Reshaping a nanobody against BCTnown

The starting design was a 121-residue nanobody set against BCTnown, a protein from Gammaproteobacteria. All structures and effects described here came from computation, not from experiments.

Target sequence: MSLTKITEAKISALFNETGAFYAFSQKQLNEKKVDGVKYASLGGGLICPLSEAEKVNIGINTIYKNGIQEDIEINGIEGIIKRELFNYECFYTGEIDDCVDALESYEITQEEILAVFLKLRPTVDV

Starting nanobody: QVQLVESGGGLVQAGGSLRLSCAASGFEINSADFHWYRQAPGKEREWVAAINWKNGKTHYADSVKGRFTISRDNAKNTVYLQMNSLKPEDTAVYYCNVKLRGYGGPYFDYWGQGTQVTVSS

Co-folded model of the target and the binder:
Amino acid sequence: MSLTKITEAKISALFNETGAFYAFSQKQLNEKKVDGVKYASLGGGLICPLSEAEKVNIGINTIYKNGIQEDIEINGIEGIIKRELFNYECFYTGEIDDCVDALESYEITQEEILAVFLKLRPTVDV
Amino acid sequence: QVQLVESGGGLVQAGGSLRLSCAASGFEINSADFHWYRQAPGKEREWVAAINWKNGKTHYADSVKGRFTISRDNAKNTVYLQMNSLKPEDTAVYYCNVKLRGYGGPYFDYWGQGTQVTVSS
């Protein structure tokens, strides 16, 4: 269960309402843009019509804030840390930097992530 | 669209070398961690190597350490896997993989189509 899965219905609704979309390439952007519309980039591949930028920014922050809270209620802090440590292959690399970056919005500290990493590391077969 | 295209696979005798390429399009490789995986027939997919985008550190599975080198060329937007001292057990389809984070926290997982490496004894 990921944050993407928790939030996907509400994100889809926001995107349908505003014309926002993710694009990670010029080709994706060209395929999805509408002629005559000016677009803004909000970072992280998020693109929207310039006229909708405030609505998209407010909407996406609200949806992910609520989704993060739901994720914590469902999975617990340690469960989320474990999930992301595996997601970013931290047990293979010995590096937790991606996990720290991904969990900044959860207000989960590097120290908490490191503690779970060290706790689980002896039990993980790499 | 984000695309990863592997190339450089082929048939090689044991002890030989190959260099795999992963040509990325649709994003800058200096903003994402890359991984190489492999999958031999009848086996589960196995992690092989990684390169960290921020610090450039490289990591390897024990089975390939000292023989394989992952690297990148930002100007060509390409990640490489140099494979030396190849063994028959290295025979597999090799995949490159990238995980891109979106604004607000989602992530997107992209895989290439794979390139076959066959090492004959």
């Amino acid at each position: 269960m990921s944050l993407t899965k928790i939030t996907e219905a509400k994100i889809s609704a926001l995107f349908n309402e505003t014309g926002a979309f993710y694009a990670f390439s010029q080709k994706q952007l060209n395929e999805k843009k509408v002629d005559g519309v000016k677009y803004a980039s909000l970072g992280g591949g998020l693109i929207c019509p310039l006229s909708e930028a405030e609505k998209v920014n407010i909407g996406i922050n609200t949806i992910y804030k609520n989704g993060i809270q739901e994720d914590i209620e469902i999975n617990g802090i340690e469960g989320i840390i474990k999930r992301e440590l595996f997601n970013y292959e931290c047990f293979y690399t010995g590096e937790i930097d991606d996990c720290v970056d991904a969990l900044e919005s959860y207000e989960i500290t590097q120290e908490e992530i490191l503690a779970v990493f060290l706790k689980l590391r002896p039990t993980v077969d790499v | 669209q984000v695309q990863l295209v592997e190339s450089g696979g082929g048939l090689v005798q044991a002890g030989g070398s190959l260099r795999l390429s992963c040509a990325a399009s649709g994003f800058e490789i200096n903003s994402a961690d890359f991984h190489w995986y492999r999958q031999a027939p009848g086996k589960e997919r196995e992690w092989v190597a990684a390169i960290n985008w921020k610090n450039g550190k490289t990591h390897y599975a024990d089975s390939v350490k000292g023989r394989f080198t992952i690297s990148r060329d930002n100007a060509k937007n390409t990640v490489y896997l140099q494979m030396n001292s190849l063994k028959p057990e290295d025979t597999a389809v090799y995949y490159c993989n990238v995980k891109l984070r979106g604004y607000g926290g989602p992530y997107f997982d992209y895989w290439g189509q794979g390139t076959q490496v066959t090492v004959s004894s």

Numbering is sequential along each chain and follows no antibody scheme. The nanobody's CDR3 loop lay across target Tyr22, Phe24, Ile60 and Tyr64. Its framework met target Glu89 and Tyr92, while CDR1 and CDR2 faced target Glu95, Asp98 and Asp101. All substitutions were in the nanobody, and each candidate was built on and compared with the running best, initially this design.

The first candidate changed Phe27 to Arg, Lys57 to Tyr and Gly105 to Lys. The old residues had only grazed target Phe24, Glu95 and Leu3, respectively. It was far less likely to bind, by the model, and was dropped. No reliable pose emerged, so the contacts could not explain why.

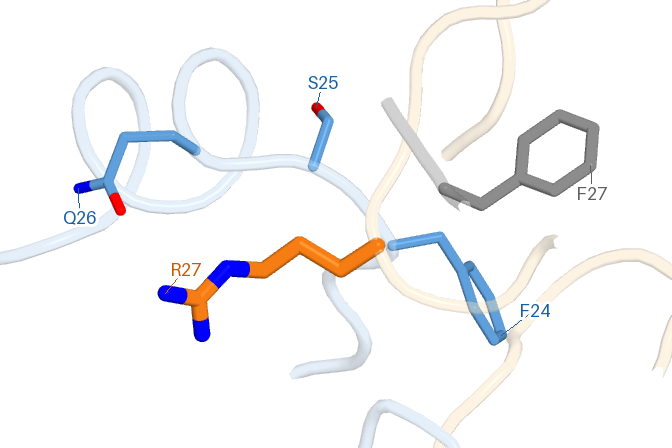
Phe27 to Arg, overlaid on the earlier pose near target Phe24, Ser25 and Gln26, with the old side chain gray, the new one orange and target residues blue. Only one of the repeated predictions is pictured each time, with dashes for its possible hydrogen bonds; the discussion ignores those that don't recur across predictions.

Next came Asp33 to Arg, Leu100 to Val and Arg101 to Lys. Asp33 had sat near the similarly charged target Asp98, while the other two rested against target Phe24 and Ala102. The modelled interaction got stronger, making this the running best. In a shifted pose, Arg33 formed salt bridges with target Asp98 and Asp101, while Val100 and Lys101 made little contact. Turning repulsion into attraction plausibly helped, though this candidate alone could not separate the substitutions.

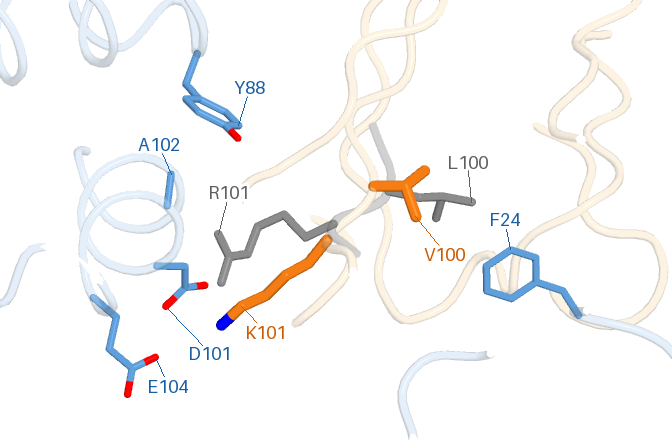
Arg101 to Lys and Leu100 to Val, with target Phe24, Asp101 and Ala102.

Gly26 to Asp was paired with Tyr107 to Phe. The glycine had skimmed target Phe24 and Gln28, and the tyrosine had leaned on target Asp101 and Ala102. Predicted binding was about the same, so the running best stood. Asp26 formed a salt bridge with target Lys27, Phe107 settled against target Asn87 and Tyr88, and nanobody Arg33 changed acidic partners as the pose moved. Gains and losses may have cancelled.

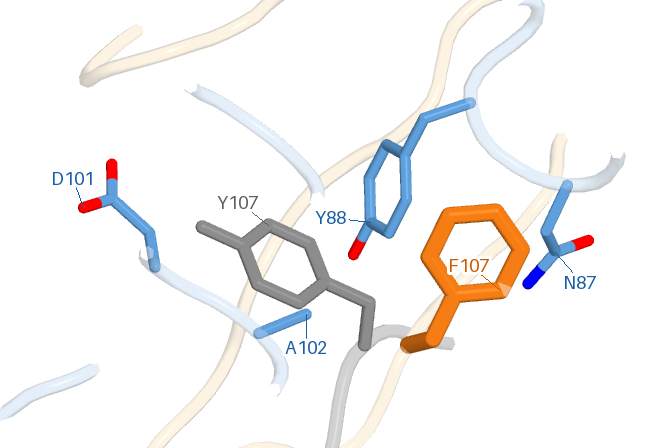
Tyr107 to Phe, with target Asn87, Tyr88, Asp101 and Ala102.

Changing Arg33 to Asp alone replaced the residue bridging target Asp98 and Asp101. This was computed to be unfavorable, and arginine stayed. Asp33 again put a negative charge beside target Asp98, and although nanobody Lys54 picked up target Asp101, that apparently did not compensate.

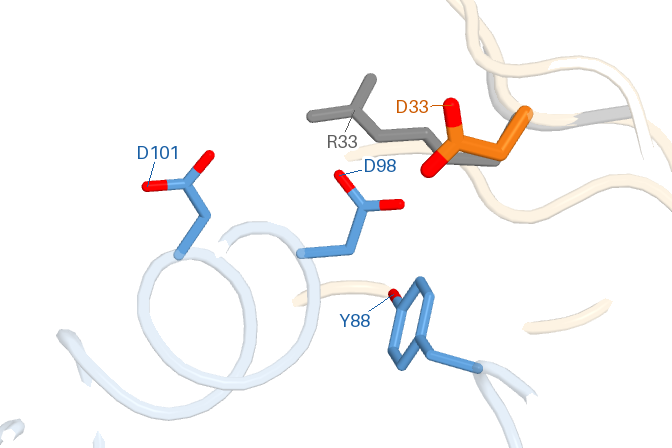
Arg33 to Asp, with target Tyr88, Asp98 and Asp101.

Another candidate combined Asn52 to Gly with Tyr103 to Trp. Asn52 had just reached target Asp98. Tyr103 had nestled among target Leu42, Gly43, Leu46 and Ile60 and hydrogen-bonded to target Asn57. The pair was predicted to diminish binding and was discarded. Tryptophan kept the packing and found new bonds to the target backbone, but lacked the Asn57 bond. That loss, or a CDR2 loosened by glycine, could have been responsible.

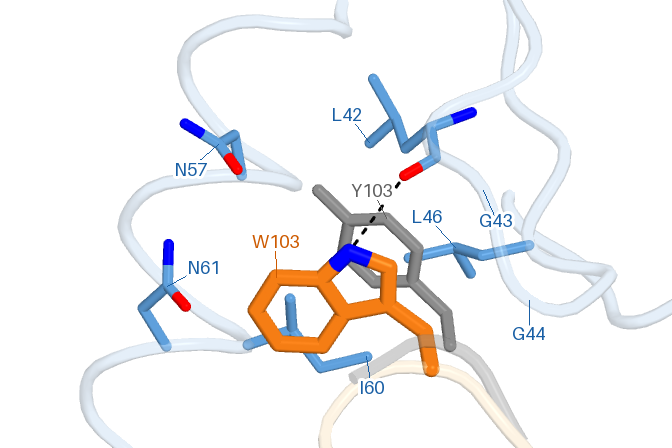
Tyr103 to Trp, with target Leu42, Gly44, Leu46, Asn57 and Ile60.

Arg33 to Glu, Val100 to Ile and Phe108 to Ala followed. Arg33 had held the two target aspartates, Val100 had no lasting partner, and Phe108 lay against target Thr4. The modelled interaction got much weaker, and none was kept. There was no dependable pose to inspect, but repulsion at position 33 would fit the earlier aspartate result.

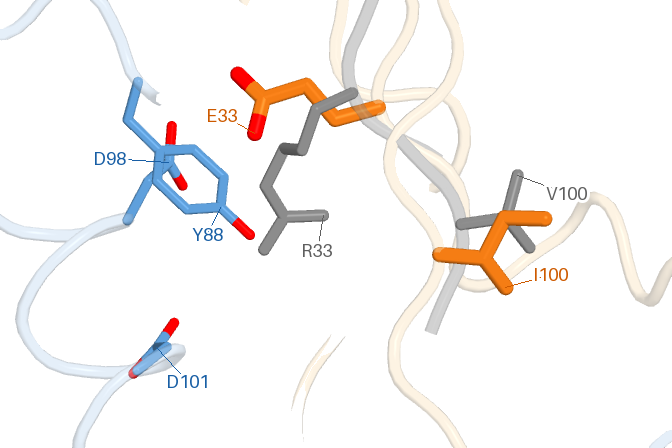
Arg33 to Glu and Val100 to Ile, with target Tyr88, Asp98 and Asp101.

The next candidate carried Phe27 to Trp, Gly102 to Phe and Tyr103 to Ala. Phe27 had touched target Phe24, Gly102 had brushed target Tyr22, and Tyr103 had covered the patch around target Ile60. It was computed to be strongly unfavorable and was set aside. Trp27 kept the same partner and Phe102 reached target Tyr22, Gly44 and Tyr64, but Ala103 held nothing steadily. Uncovering the hydrophobic patch probably outweighed the added packing.

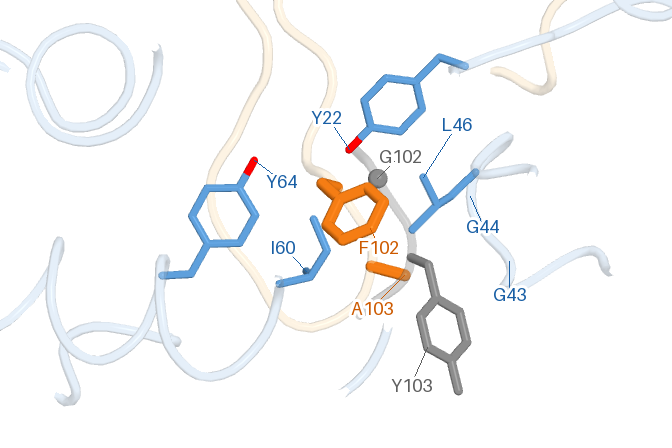
Tyr103 to Ala and Gly102 to Phe, with the old binder overlaid on the new pose near target Tyr22, Ile60 and Tyr64.

Asn55 to Lys came with Phe108 to Glu. Asn55 had no stable contact, and Phe108 had rested on target Thr4. This candidate was more likely to bind, by the model, and became the running best. Lys55 remained free and Glu108 scarcely reached Thr4, so direct contacts did not explain the gain.

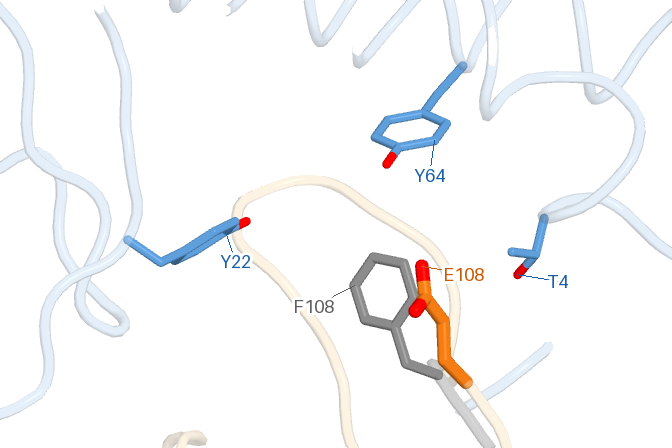
Phe108 to Glu, with target Thr4, Tyr22 and Tyr64.

Arg33 to Lys and Tyr103 to Pro then altered the residues facing the target's aspartate pair and hydrophobic patch. Together they were predicted to diminish binding sharply, and neither was retained. Lys33 preserved both salt bridges, whereas Pro103 touched only target Tyr22. Losing the tyrosine's packing and hydrogen bonds seemed the likelier cause.

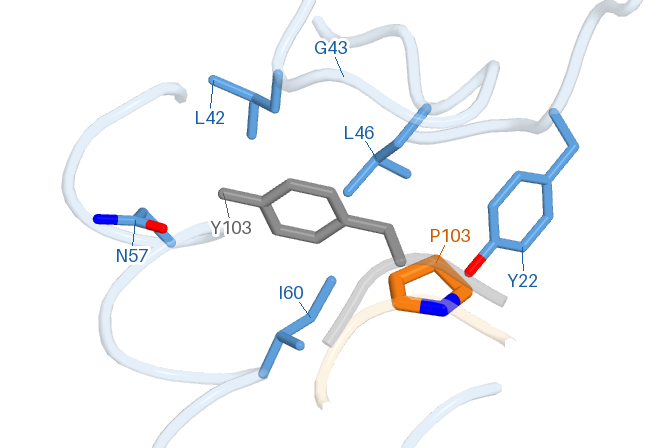
Tyr103 to Pro, with target Tyr22, Leu42, Leu46, Asn57 and Ile60.

Pro106 to Asp replaced a ring lying against target Leu3 and Tyr64. The modelled interaction got weaker, so proline stayed. Asp106 kept the Leu3 contact and hydrogen-bonded to target Thr4 but left Tyr64, while nanobody Tyr103 lost its bonds to target Tyr22 and Asn57. A charge in these largely nonpolar surroundings may have unsettled the loop.

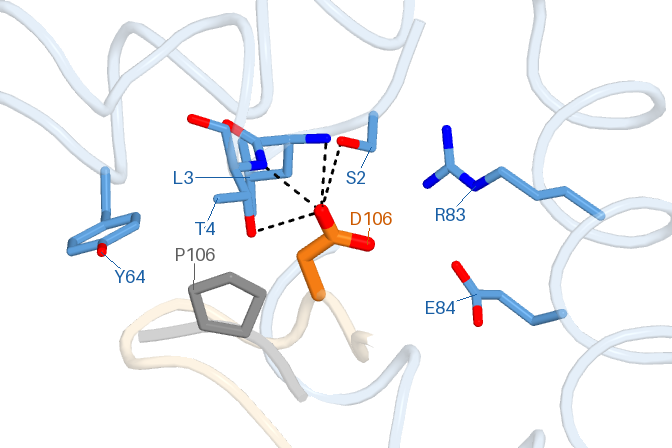
Pro106 to Asp, with target Leu3, Thr4, Tyr64 and Glu84.

Lys55 to Asn and Glu108 to Ile changed one residue with no steady partner and one at the edge of target Thr4. The pair was computed to be unfavorable and was dropped. Neither replacement gained a contact, and nanobody Trp47 lost its packing against target Thr93. Lys55, Glu108 or both thus appeared useful, perhaps through longer-range electrostatics.

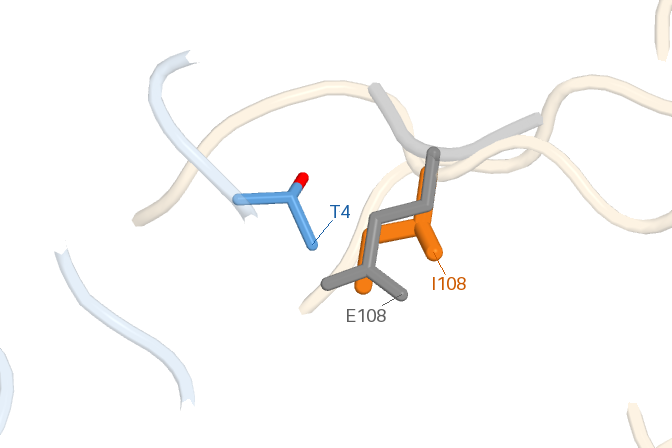
Glu108 to Ile, with target Thr4.

Gly102 to Leu added a side chain where glycine had brushed target Tyr22. Predicted binding hardly changed, and glycine remained. Leucine only skimmed target Tyr22 and Tyr64, probably burying too little surface to matter.

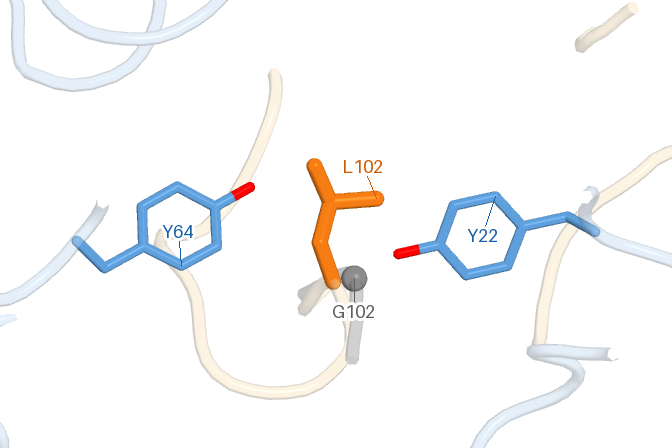
Gly102 to Leu, with target Tyr22 and Tyr64.

Gly102 to Leu reappeared alongside Glu28 to Gly and Asp109 to Ser. The old residues had lightly touched target Tyr22, Phe24 and Asn87, respectively. The candidate was about as likely to bind, by the model, and was not adopted. Leu102 now pressed against Tyr22, Gly28 stayed peripheral and Ser109 had no steady partner, suggesting only minor trades.

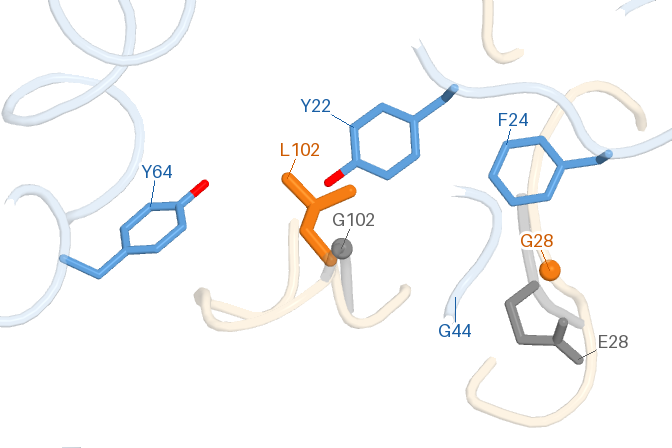
Gly102 to Leu and Glu28 to Gly, with target Tyr22, Phe24 and Tyr64.

Arg33 to Asp was tried again, now with Lys55 and Glu108 in the nanobody. The arginine had still been bridging target Asp98 and Asp101. The modelled interaction got far weaker, and arginine was kept. Asp33 once more faced Asp98 with no salt bridge, reinforcing the inference that this acidic patch suited a positive partner.

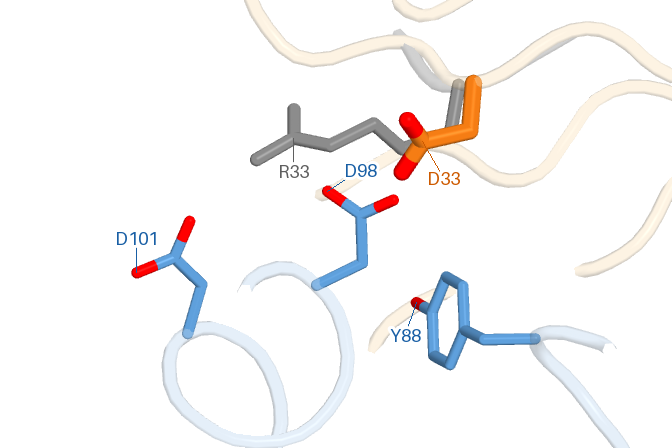
Arg33 to Asp, beside target Tyr88, Asp98 and Asp101.

Asp109 to Asn swapped an acid that had grazed target Asn87 for an amide of similar size. It was predicted to boost binding and joined the running best. Asn109 hydrogen-bonded to Asn87. An amide can donate hydrogen bonds as well as accept them, which probably made it the better partner.

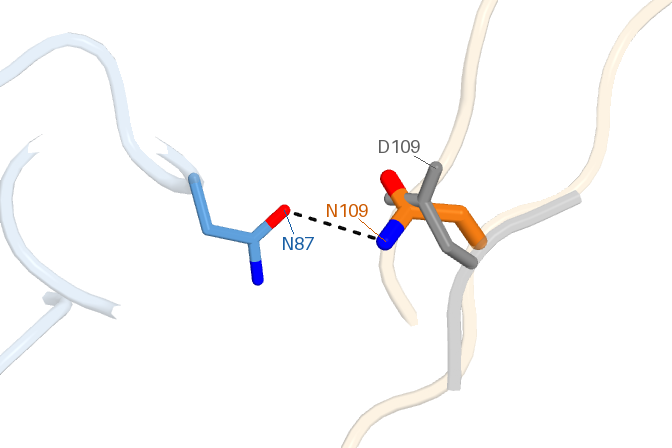
Asp109 to Asn, with target Asn87.

Tyr103 to Met was combined with Pro106 to Leu. Tyr103 had covered the hydrophobic patch and bonded to target Tyr22 and Asn57, while Pro106 had touched target Leu3, Thr4 and Tyr64. The pair was computed to be favorable and became the running best. Met103 lay against target Ile60 and Tyr64, and Leu106 fitted among target Leu3, Glu84, Ala102 and Tyr106. Nanobody Lys101 took over target Asp101 from Arg33, and the CDR3 backbone gained bonds to target Ser105 and Asn87. Two flexible, nonpolar residues may have let the loop settle more closely, though neither was tested alone.

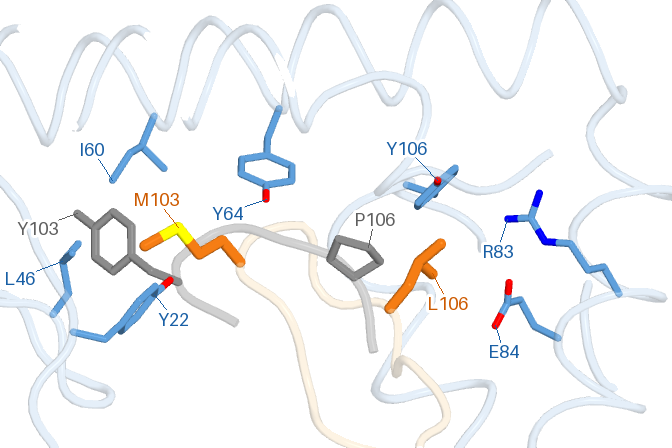
Tyr103 to Met and Pro106 to Leu, with the old binder overlaid on the new pose near target Ile60, Tyr64, Glu84 and Tyr106.

Phe27 to Asp came with Leu106 to Lys. Phe27 had been just within reach of target Phe24, and Leu106 had filled the site between target Leu3 and Tyr106. The candidate was much less likely to bind, by the model, and was discarded. The pose shifted, with Asp27 meeting target Gly44 and Lys106 bonding to target Thr4 and Tyr64. CDR3's recently gained salt bridge and backbone bonds disappeared. Charge at position 106 was again a plausible cause, though Asp27 may have contributed.

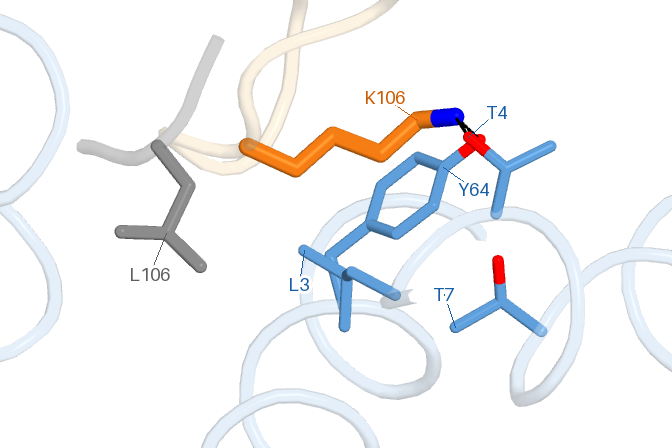
Leu106 to Lys, with the old binder overlaid on the new pose near target Leu3, Thr4 and Tyr64.

The best design overall carried Arg33, Lys55, Val100, Lys101, Met103, Leu106, Glu108 and Asn109. It was far more likely to bind than the starting design, by the model, and its interface was predicted with confidence.

Final nanobody: QVQLVESGGGLVQAGGSLRLSCAASGFEINSARFHWYRQAPGKEREWVAAINWKKGKTHYADSVKGRFTISRDNAKNTVYLQMNSLKPEDTAVYYCNVKVKGMGGLYENYWGQGTQVTVSS

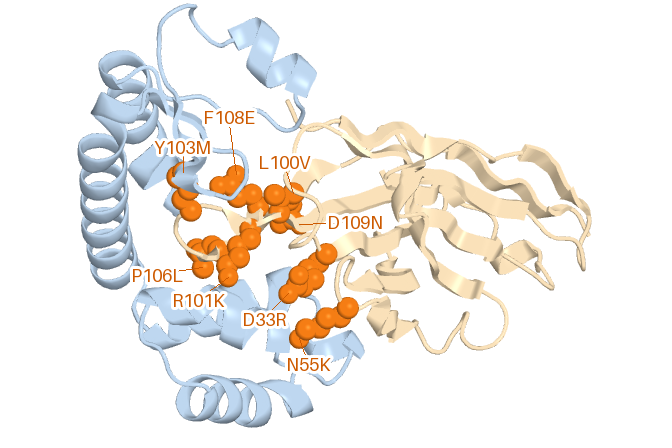
The final complex, with the target pale blue, the nanobody pale orange and side chains that differ from the start as orange spheres.

The predictions favored positive side chains facing the target's acidic patch, most clearly Arg33 at target Asp98, accompanied by Lys101 at target Asp101 and Lys57 at target Glu95. They also favored an amide at nanobody position 109 for target Asn87. In CDR3, the preferred pairing was Met103 and Leu106, both sizeable and nonpolar, against the target surfaces around Ile60 and Leu3. Unchanged nanobody residues completed the interface: His35, Tyr37, Trp47 and His59 along target Glu89 to Glu95, and Tyr107 against target Tyr88. Lys55 and Glu108 were favored together, for uncertain reasons.

The predictions argued most firmly against an acid at nanobody position 33. They also disfavored charge at 106 and, in candidates with other substitutions, alanine, proline or tryptophan at 103. Extra bulk at 102 brought no predicted benefit.